The target is a phospholipid-binding protein from Burkholderiaceae: MLFIASAAAVLPTSHGVAAESTFTVSNMDLAPGKTIGRDLLFDQSECKGGNHSPQISWRGAPANTRSFAVTIFDPDAPGRGWWHWAVAGIPAGTDGLPNNASASGALRKMGAVEARNDWDTDGYGGPCPPAGKPHRYVVTVYALGSNDLRLRQGTPALMFEHEIRTAAIASAEFTFTYGR

The starting design is a 70-residue minibinder: NKKAIKKQVKKEVKKLRKMFADSVKDSVKQKAYFGKGVTPQDVLAKKGEGFEEGIEDQTEAREEKLLAAQ

The two are predicted to dock like this:
Amino acid sequence: MLFIASAAAVLPTSHGVAAESTFTVSNMDLAPGKTIGRDLLFDQSECKGGNHSPQISWRGAPANTRSFAVTIFDPDAPGRGWWHWAVAGIPAGTDGLPNNASASGALRKMGAVEARNDWDTDGYGGPCPPAGKPHRYVVTVYALGSNDLRLRQGTPALMFEHEIRTAAIASAEFTFTYGR
Amino acid sequence: NKKAIKKQVKKEVKKLRKMFADSVKDSVKQKAYFGKGVTPQDVLAKKGEGFEEGIEDQTEAREEKLLAAQ
């Protein structure tokens, strides 16, 4: 039995299930084919970027979510990859982060904490891959079953990621690429 | 009991310390790749900032959770 899209709001399709939550994350400025703005790029290298953390939107988290976490990871760097950002302690009712949340103080105001990234700075450190092959940057939002990970500002991103994955009950991600 | 809990937590923390040591090795290669060569000692000093405080926090948190489960 198929439901017409115009009637979807009044015709739930199943057996007492209100709607299955599909946890999704997006940013229109980082969609495939978009030019990556210089504001996103790291500010302490040849890229001469603005180092603004991206706006991120999400929806459809599980009802039992106790907090959110956000990471940005480059798997194409040598070794185990390069952590650009790791954030924990985002309140359960949150559905996004504004542009430049890392530097603006928005995360501190909501009680969130940020790791030291692999550029060795606290918070967000943007892309600046060497000239040549583009790198992938995986943006992940985690819905966590706990709000007490006992992570503190400025500890290494490795520890953030480990504790975040241990507490995660769902995740959603998108990938953007950048090369120079 | 508390002694058994502390021993279990110590094993879990040892795993975190190994992950950190491996990440230091990665960072030496990564820093060279991104255009600045450094020694392992330089990487360890910088990457180690806050790590011991984090280990203390995670040790306490794990002990508290295990004691609460008793």
């Amino acid at each position: 039995m198929l439901f017409i899209a115009s009637a979807a709001a009044v015709l739930p399709t199943s057996h007492g299930v209100a709607a299955e939550s599909t946890f999704t994350v997006s940013n229109m400025d980082l969609a495939p084919g978009k030019t990556i703005g210089r504001d996103l790029l790291f500010d302490q290298s040849e890229c001469k970027g603005g180092n603004h953390s991206p706006q991120i939107s999400w929806r459809g988290a599980p009802a039992n979510t106790r907090s959110f976490a956000v990471t940005i990871f480059d798997p194409d760097a040598p070794g185990r990859g390069w952590w650009h950002w790791a954030v924990a302690g985002i309140p359960a009712g949150t559905d996004g982060l504004p542009n430049n949340a890392s530097a603006s103080g928005a995360l501190r105001k909501m009680g969130a904490v940020e790791a030291r990234n692999d550029w060795d700075t606290d918070g967000y450190g943007g892309p600046c891959p060497p000239a040549g092959k583009p790198h992938r940057y995986v943006v992940t939002v985690y819905a966590l079953g706990s709000n007490d990970l006992r992570l503190r500002q400025g500890t290494p991103a490795l520890m953030f990621e480990h504790e975040i994955r241990t507490a995660a009950i769902a995740s959603a991600e998108f990938t953007f690429t950048y090369g120079r | 009991n508390k002694k058994a809990i502390k021993k279990q937590v110590k094993k879990e923390v040892k795993k975190l310390r190994k992950m950190f040591a491996d990440s230091v090795k990665d960072s030496v290669k990564q820093k060279a790749y991104f255009g600045k060569g450094v020694t392992p000692q330089d990487v360890l000093a910088k990457k180690g900032e806050g790590f011991e405080e984090g280990i203390e926090d995670q040790t306490e948190a794990r002990e508290e959770k295990l004691l609460a489960a008793q």

The site includes a loop-rich patch around the target's P78, W82, W119 and P130, and a helical patch bearing L158, M159, H162 and E163. The binder's first helix reaches both, while its second meets the helical patch and charged target residues such as R116, D120 and R150. Every structure and outcome here is computed, and none is measured.

Trial 1. The binder's F34, in the first helix, rests against the target's A77, W82, W119, P129 and P130. How does predicted binding shift, if at all, with F34→R?

Result: It doesn't shift appreciably, and the starting design remains the running best. Arginine keeps the target's W82, W119 and P130, loses A77 and P129, and hydrogen-bonds to the backbone of C128. The polar gain may offset the lost packing.

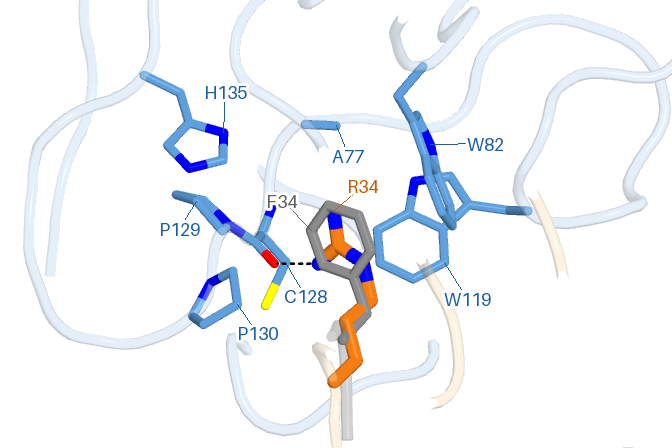
F34→R near the target's W82, W119, C128 and P130, with the old side chain gray, the new one orange and target residues blue. Only one of the repeated predictions is pictured each time, with dashes for its possible hydrogen bonds; a bond that most other predictions lack is treated as absent in the text.

Trial 2. G54, in the binder's second helix, only grazes the target's T155 and M159. If the running best acquires G54→F, which way is binding expected to move?

Result: Upward, most likely, and by a lot, making this the running best. The ring lies against the target's L151, T155, M159 and E163, while the binder's M19 gains contact with that methionine and its I55 loses it. Phenylalanine probably fills space that glycine leaves empty, and may also steady the helix.

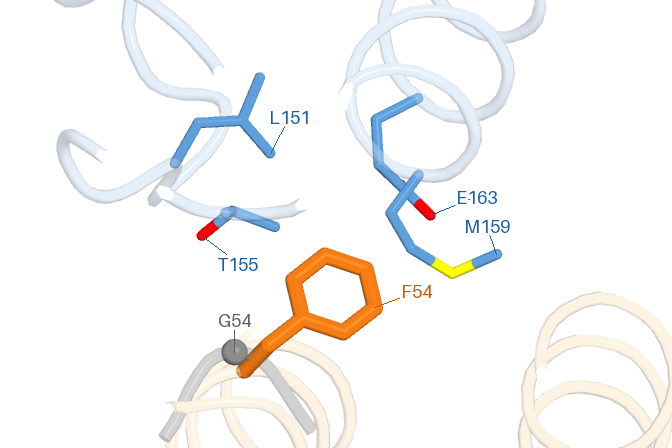
G54→F among the target's L151, T155, M159 and E163.

Trial 3. The binder's L16, in the first helix, leans on the target's H162. Does L16→Q make this a weaker binder in the prediction?

Result: Yes, it is predicted to be weaker, and leucine stays. Glutamine only brushes the target's M159, H162 and E163. A nonpolar side chain seems to cover the histidine ring better than a polar amide does.

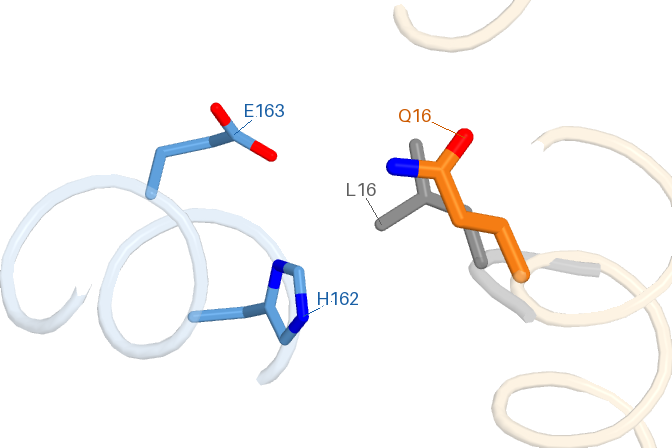
L16→Q beside the target's H162 and E163.

Trial 4. The binder's F54 touches the target's L151, T155, M159 and E163. Would you expect F54→V to loosen the binder's hold?

Result: Yes, the modelled hold loosens greatly, and the mutation is dropped. Valine retains only the target's T155. It is probably too short to span the patch, and its branched shape is less suited to a helix.

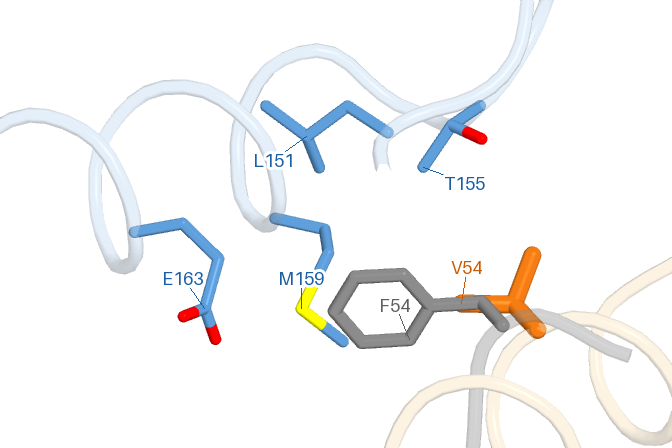
F54→V with the target's L151, T155, M159 and E163.

Trial 5. The binder's M19, in the first helix, contacts the target's L158, M159 and H162. In the second, F54 covers the target's L151, T155, M159 and E163, and A61 meets the target's R150. Is M19→Y + F54→W + A61→D predicted to give a better, worse or equivalent binder?

Result: A far worse one by prediction, so none is kept. Tyrosine loses the target's M159 and tryptophan loses L151, although aspartate forms a salt bridge with R150 and the binder's S23 reaches the target's L158. The bulkier side chains may fit poorly, but no single mutation can be blamed.

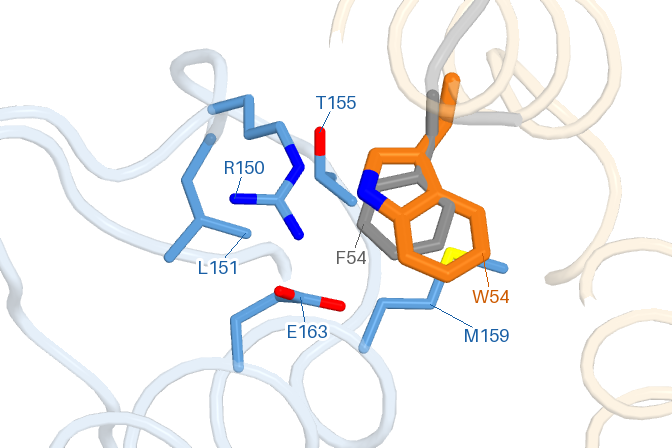
F54→W with the target's R150, L151, T155, M159 and E163.

Trial 6. K46, in the binder's second helix, lies against the target's D120 and makes a backbone hydrogen bond to its R116. What shift in computed binding, if any, comes with K46→S?

Result: Computed binding shifts upward, and S46 joins F54 in the running best. Serine keeps both contacts and adds hydrogen bonds to the target's R116 and D120, while the binder's K29 leaves the target's P78. A short hydroxyl side chain plausibly meets these polar groups more precisely than a flexible lysine.

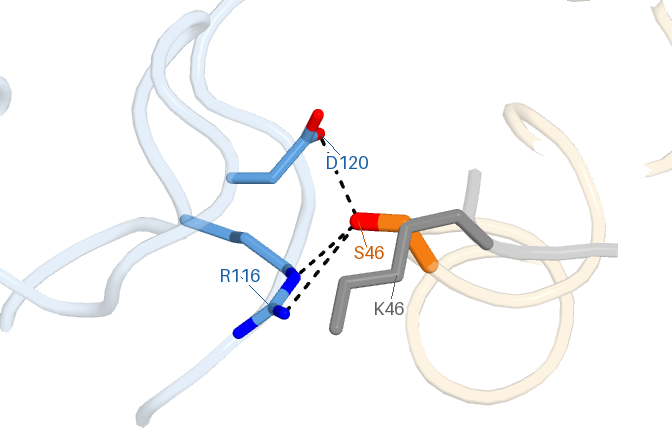
K46→S beside the target's R116 and D120.

Trial 7. The binder's F54 still spans the target's L151, T155, M159 and E163. Supposing the running best takes on F54→L, where does predicted binding go?

Result: Most likely steeply downward, so phenylalanine stays. Leucine holds the target's T155 and M159 but misses L151 and E163. Elsewhere the binder's M19, S46 and K47 lose some packing, while its L16 gains the target's M159. Hydrophobicity alone appears insufficient without the ring's reach and flat shape.

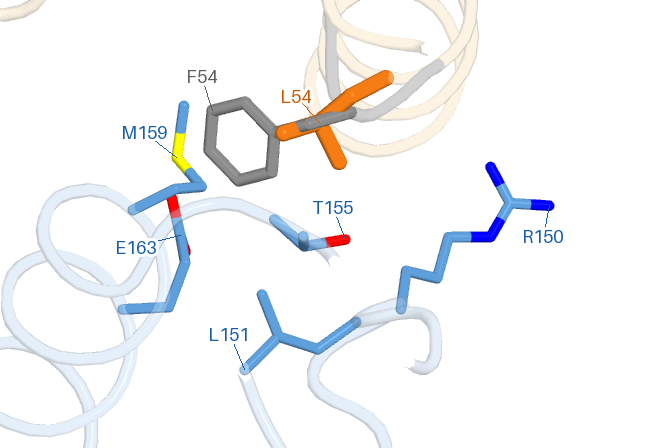
F54→L near the target's L151, T155, M159 and E163.

Trial 8. The binder's Y33, in the first helix, contacts the target's P78 and P130 and hydrogen-bonds to its H135. In the second, F54 sits as before, and K65 skims the target's D148. Does Y33→M + F54→A + K65→Y weaken predicted binding?

Result: Yes, severely, and the set is discarded. The binder can no longer be placed reliably on the target, so there are no new contacts to read. Removing the F54 ring is a plausible cause given the earlier trials, though this one does not isolate it.

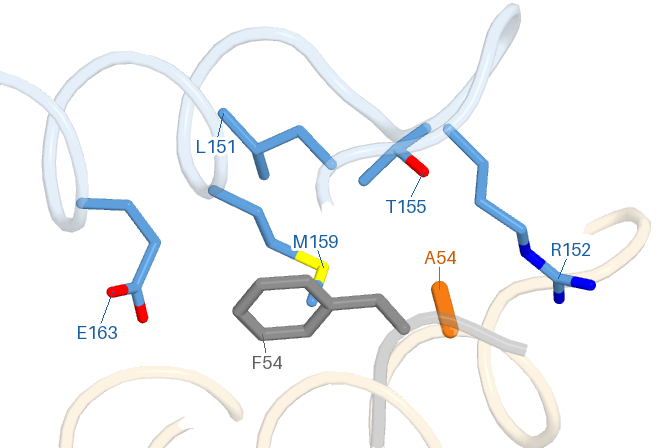
F54→A with the target's L151, R152, T155, M159 and E163.

Trial 9. F51, in the binder's second helix, presses on the target's M159. Would you expect a looser hold with F51→W?

Result: Yes, the predicted hold is much looser, and F51 remains. Tryptophan still meets the target's M159, but the binder's S46 loses its grip on the target's D120, and its Q58 loses a hydrogen bond to the target's R150 backbone. New contacts from the binder's F20 and K47 do not compensate. The larger ring may nudge the second helix out of position.

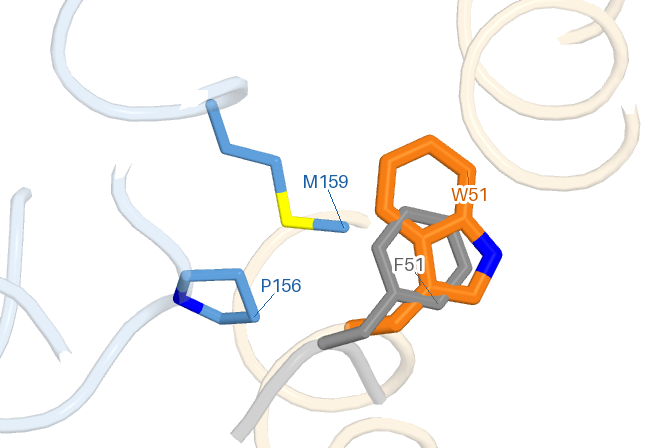
F51→W beside the target's P156 and M159.

Trial 10. E64, late in the binder's second helix, makes only glancing contact with the target's R150 in the running best. How do you rate E64→M for predicted binding: better, worse or equivalent?

Result: About equivalent, and it is not carried forward. Methionine also hardly reaches the target's R150, which suggests that this position contributes little.

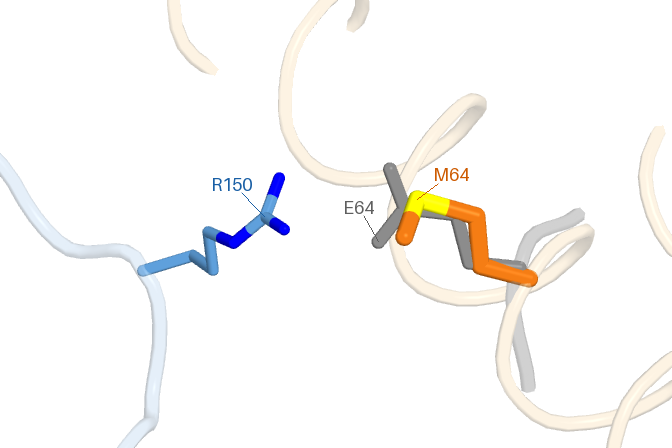
E64→M near the target's R150.

Trial 11. In the binder's first helix, Q30 hydrogen-bonds to the target's backbone at P78 and G81 and rests on P78 and W82, while F34 touches the target's A77, W82, W119 and P130. In the second, Q58 hydrogen-bonds to the target's backbone at L149 and R150. How, if at all, does modelled binding shift with Q30→N + F34→R + Q58→Y?

Result: Modelled binding shifts upward, and all three enter the running best. Asparagine preserves the contacts at position 30, and arginine keeps the target's W82, W119 and P130. Tyrosine trades the backbone bonds for packing against the target's E163, which loses its salt bridge to the binder's R62. F34→R alone is neutral in the starting design, hinting that the gain comes from the others or from the combination, but the contacts do not settle it.

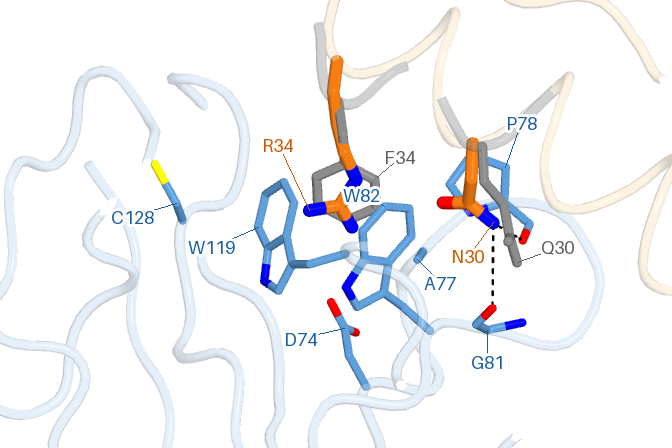
Q30→N + F34→R among the target's P78, G81, W82 and W119.

Trial 12. F20, in the binder's first helix, only lightly touches the target's P156 and L158. If the running best acquires F20→L, in which direction does computed binding move?

Result: Downward, most likely, and a long way, so F20 is retained. Leucine makes no consistent target contact. The binder's K47 loses the target's P156, and its L16 gains the target's M159. These small changes do not explain the drop; perhaps the ring supports the binder's own fold.

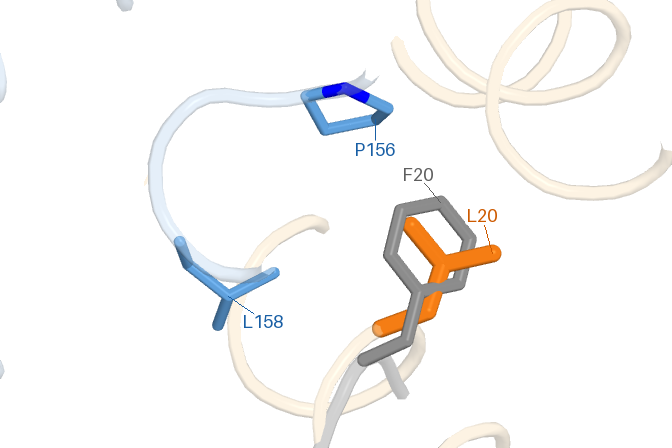
F20→L near the target's P156 and L158.

Trial 13. The binder's M19 lies on the target's L158 and H162, its F51 lies on the target's M159, and its D57, in the second helix, forms a salt bridge with the target's R152. Is the binder predicted to be weaker with M19→L + F51→N + D57→N?

Result: Yes, far weaker in the prediction, and the running best stands. No trustworthy bound arrangement emerges. Reshaping a nonpolar contact, removing a ring and neutralizing a charge could each contribute, and their effects cannot be separated.

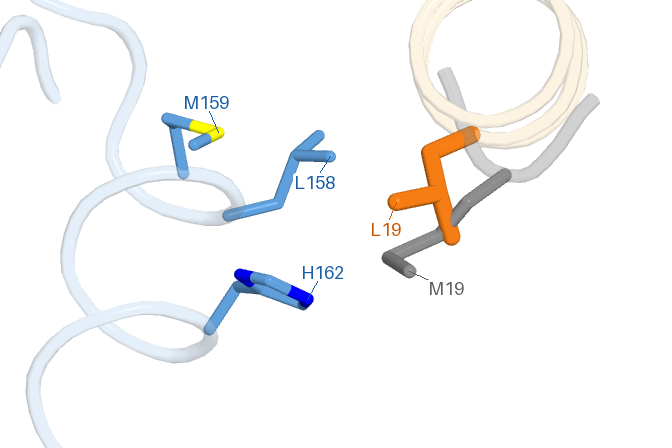
M19→L with the target's L158, M159 and H162.

Trial 14. In the current running best, the binder's E64 forms a salt bridge with the target's R150. Would you expect E64→K to loosen the hold?

Result: No, the modelled hold is essentially unchanged, and glutamate stays. Lysine has no lasting contact with the target. The lost bridge is probably exposed to water and worth little, which also fits the neutral outcome with methionine.

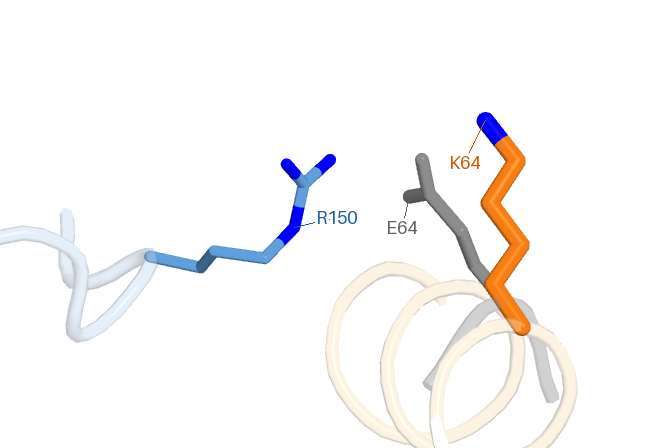
E64→K beside the target's R150.

Trial 15. The binder's Y33 nestles against the target's P78, P130 and H135, hydrogen-bonding to the histidine. Does Y33→M give a better, worse or equivalent predicted binder?

Result: A roughly equivalent one, so tyrosine is kept. Methionine holds both target prolines but loses H135. The binder's K31 and K36 gain contact with the target's W119, while its D26 and N30 each give up a polar contact. Covering the prolines may be enough here, or the gains may balance the losses.

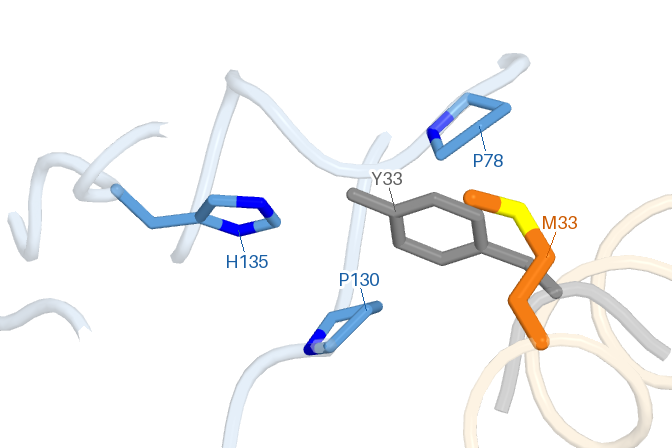
Y33→M with the target's P78, P130 and H135.

Trial 16. The binder's N30 hydrogen-bonds to the target's backbone at P78 and G81 and sits against P78 and W82. Does predicted binding shift with N30→H, and if so, how?

Result: It shifts downward, and asparagine stays. Histidine touches the target's A77, P78 and W82 and keeps the bond to P78, but loses the one to G81. An amide, whether asparagine or glutamine, seems better shaped to bridge both backbone sites.

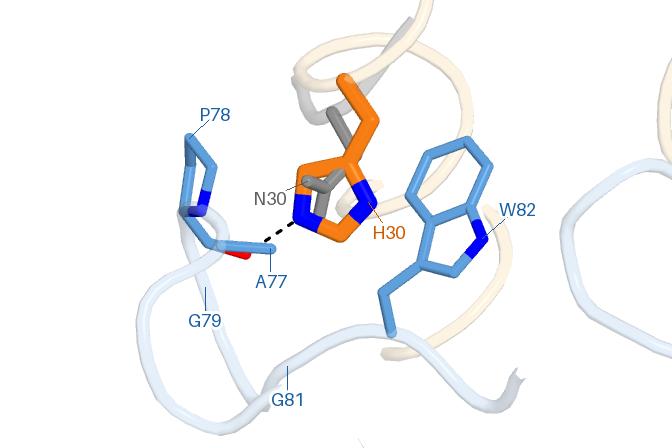
N30→H among the target's A77, P78, G81 and W82.

The best design overall comes from trial 11 and carries Q30→N + F34→R + K46→S + G54→F + Q58→Y. It is predicted to bind far better than the start, with a confidently modelled interface.

Its sequence is: NKKAIKKQVKKEVKKLRKMFADSVKDSVKNKAYRGKGVTPQDVLASKGEGFEEFIEDYTEAREEKLLAAQ

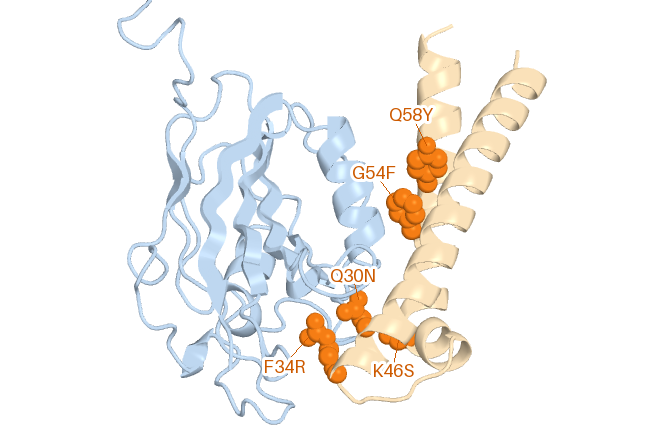
The whole final complex, with the target pale blue, the binder pale orange and the side chains that differ from the start as orange spheres.

At the target's helical patch, the predictions favor nonpolar side chains of the proper size. The clearest case is phenylalanine at binder position 54, reaching the target's L151, T155, M159 and E163. They also favor keeping the binder's L16, F20 and F51. Its M19 and Y58 contribute packing, though neither is tested alone.

Against the target's loops, the predictions favor compact hydrogen-bonding groups: serine at binder position 46 for the target's R116 and D120, and an amide at 30 for the backbone of its P78 and G81. Binder position 33 accepts tyrosine or methionine, 34 accepts phenylalanine or arginine, and 64 tolerates even a reversed charge. The choices they disfavor in the binder are glycine, valine or leucine at 54, tryptophan at 51, leucine at 20, glutamine at 16 and histidine at 30.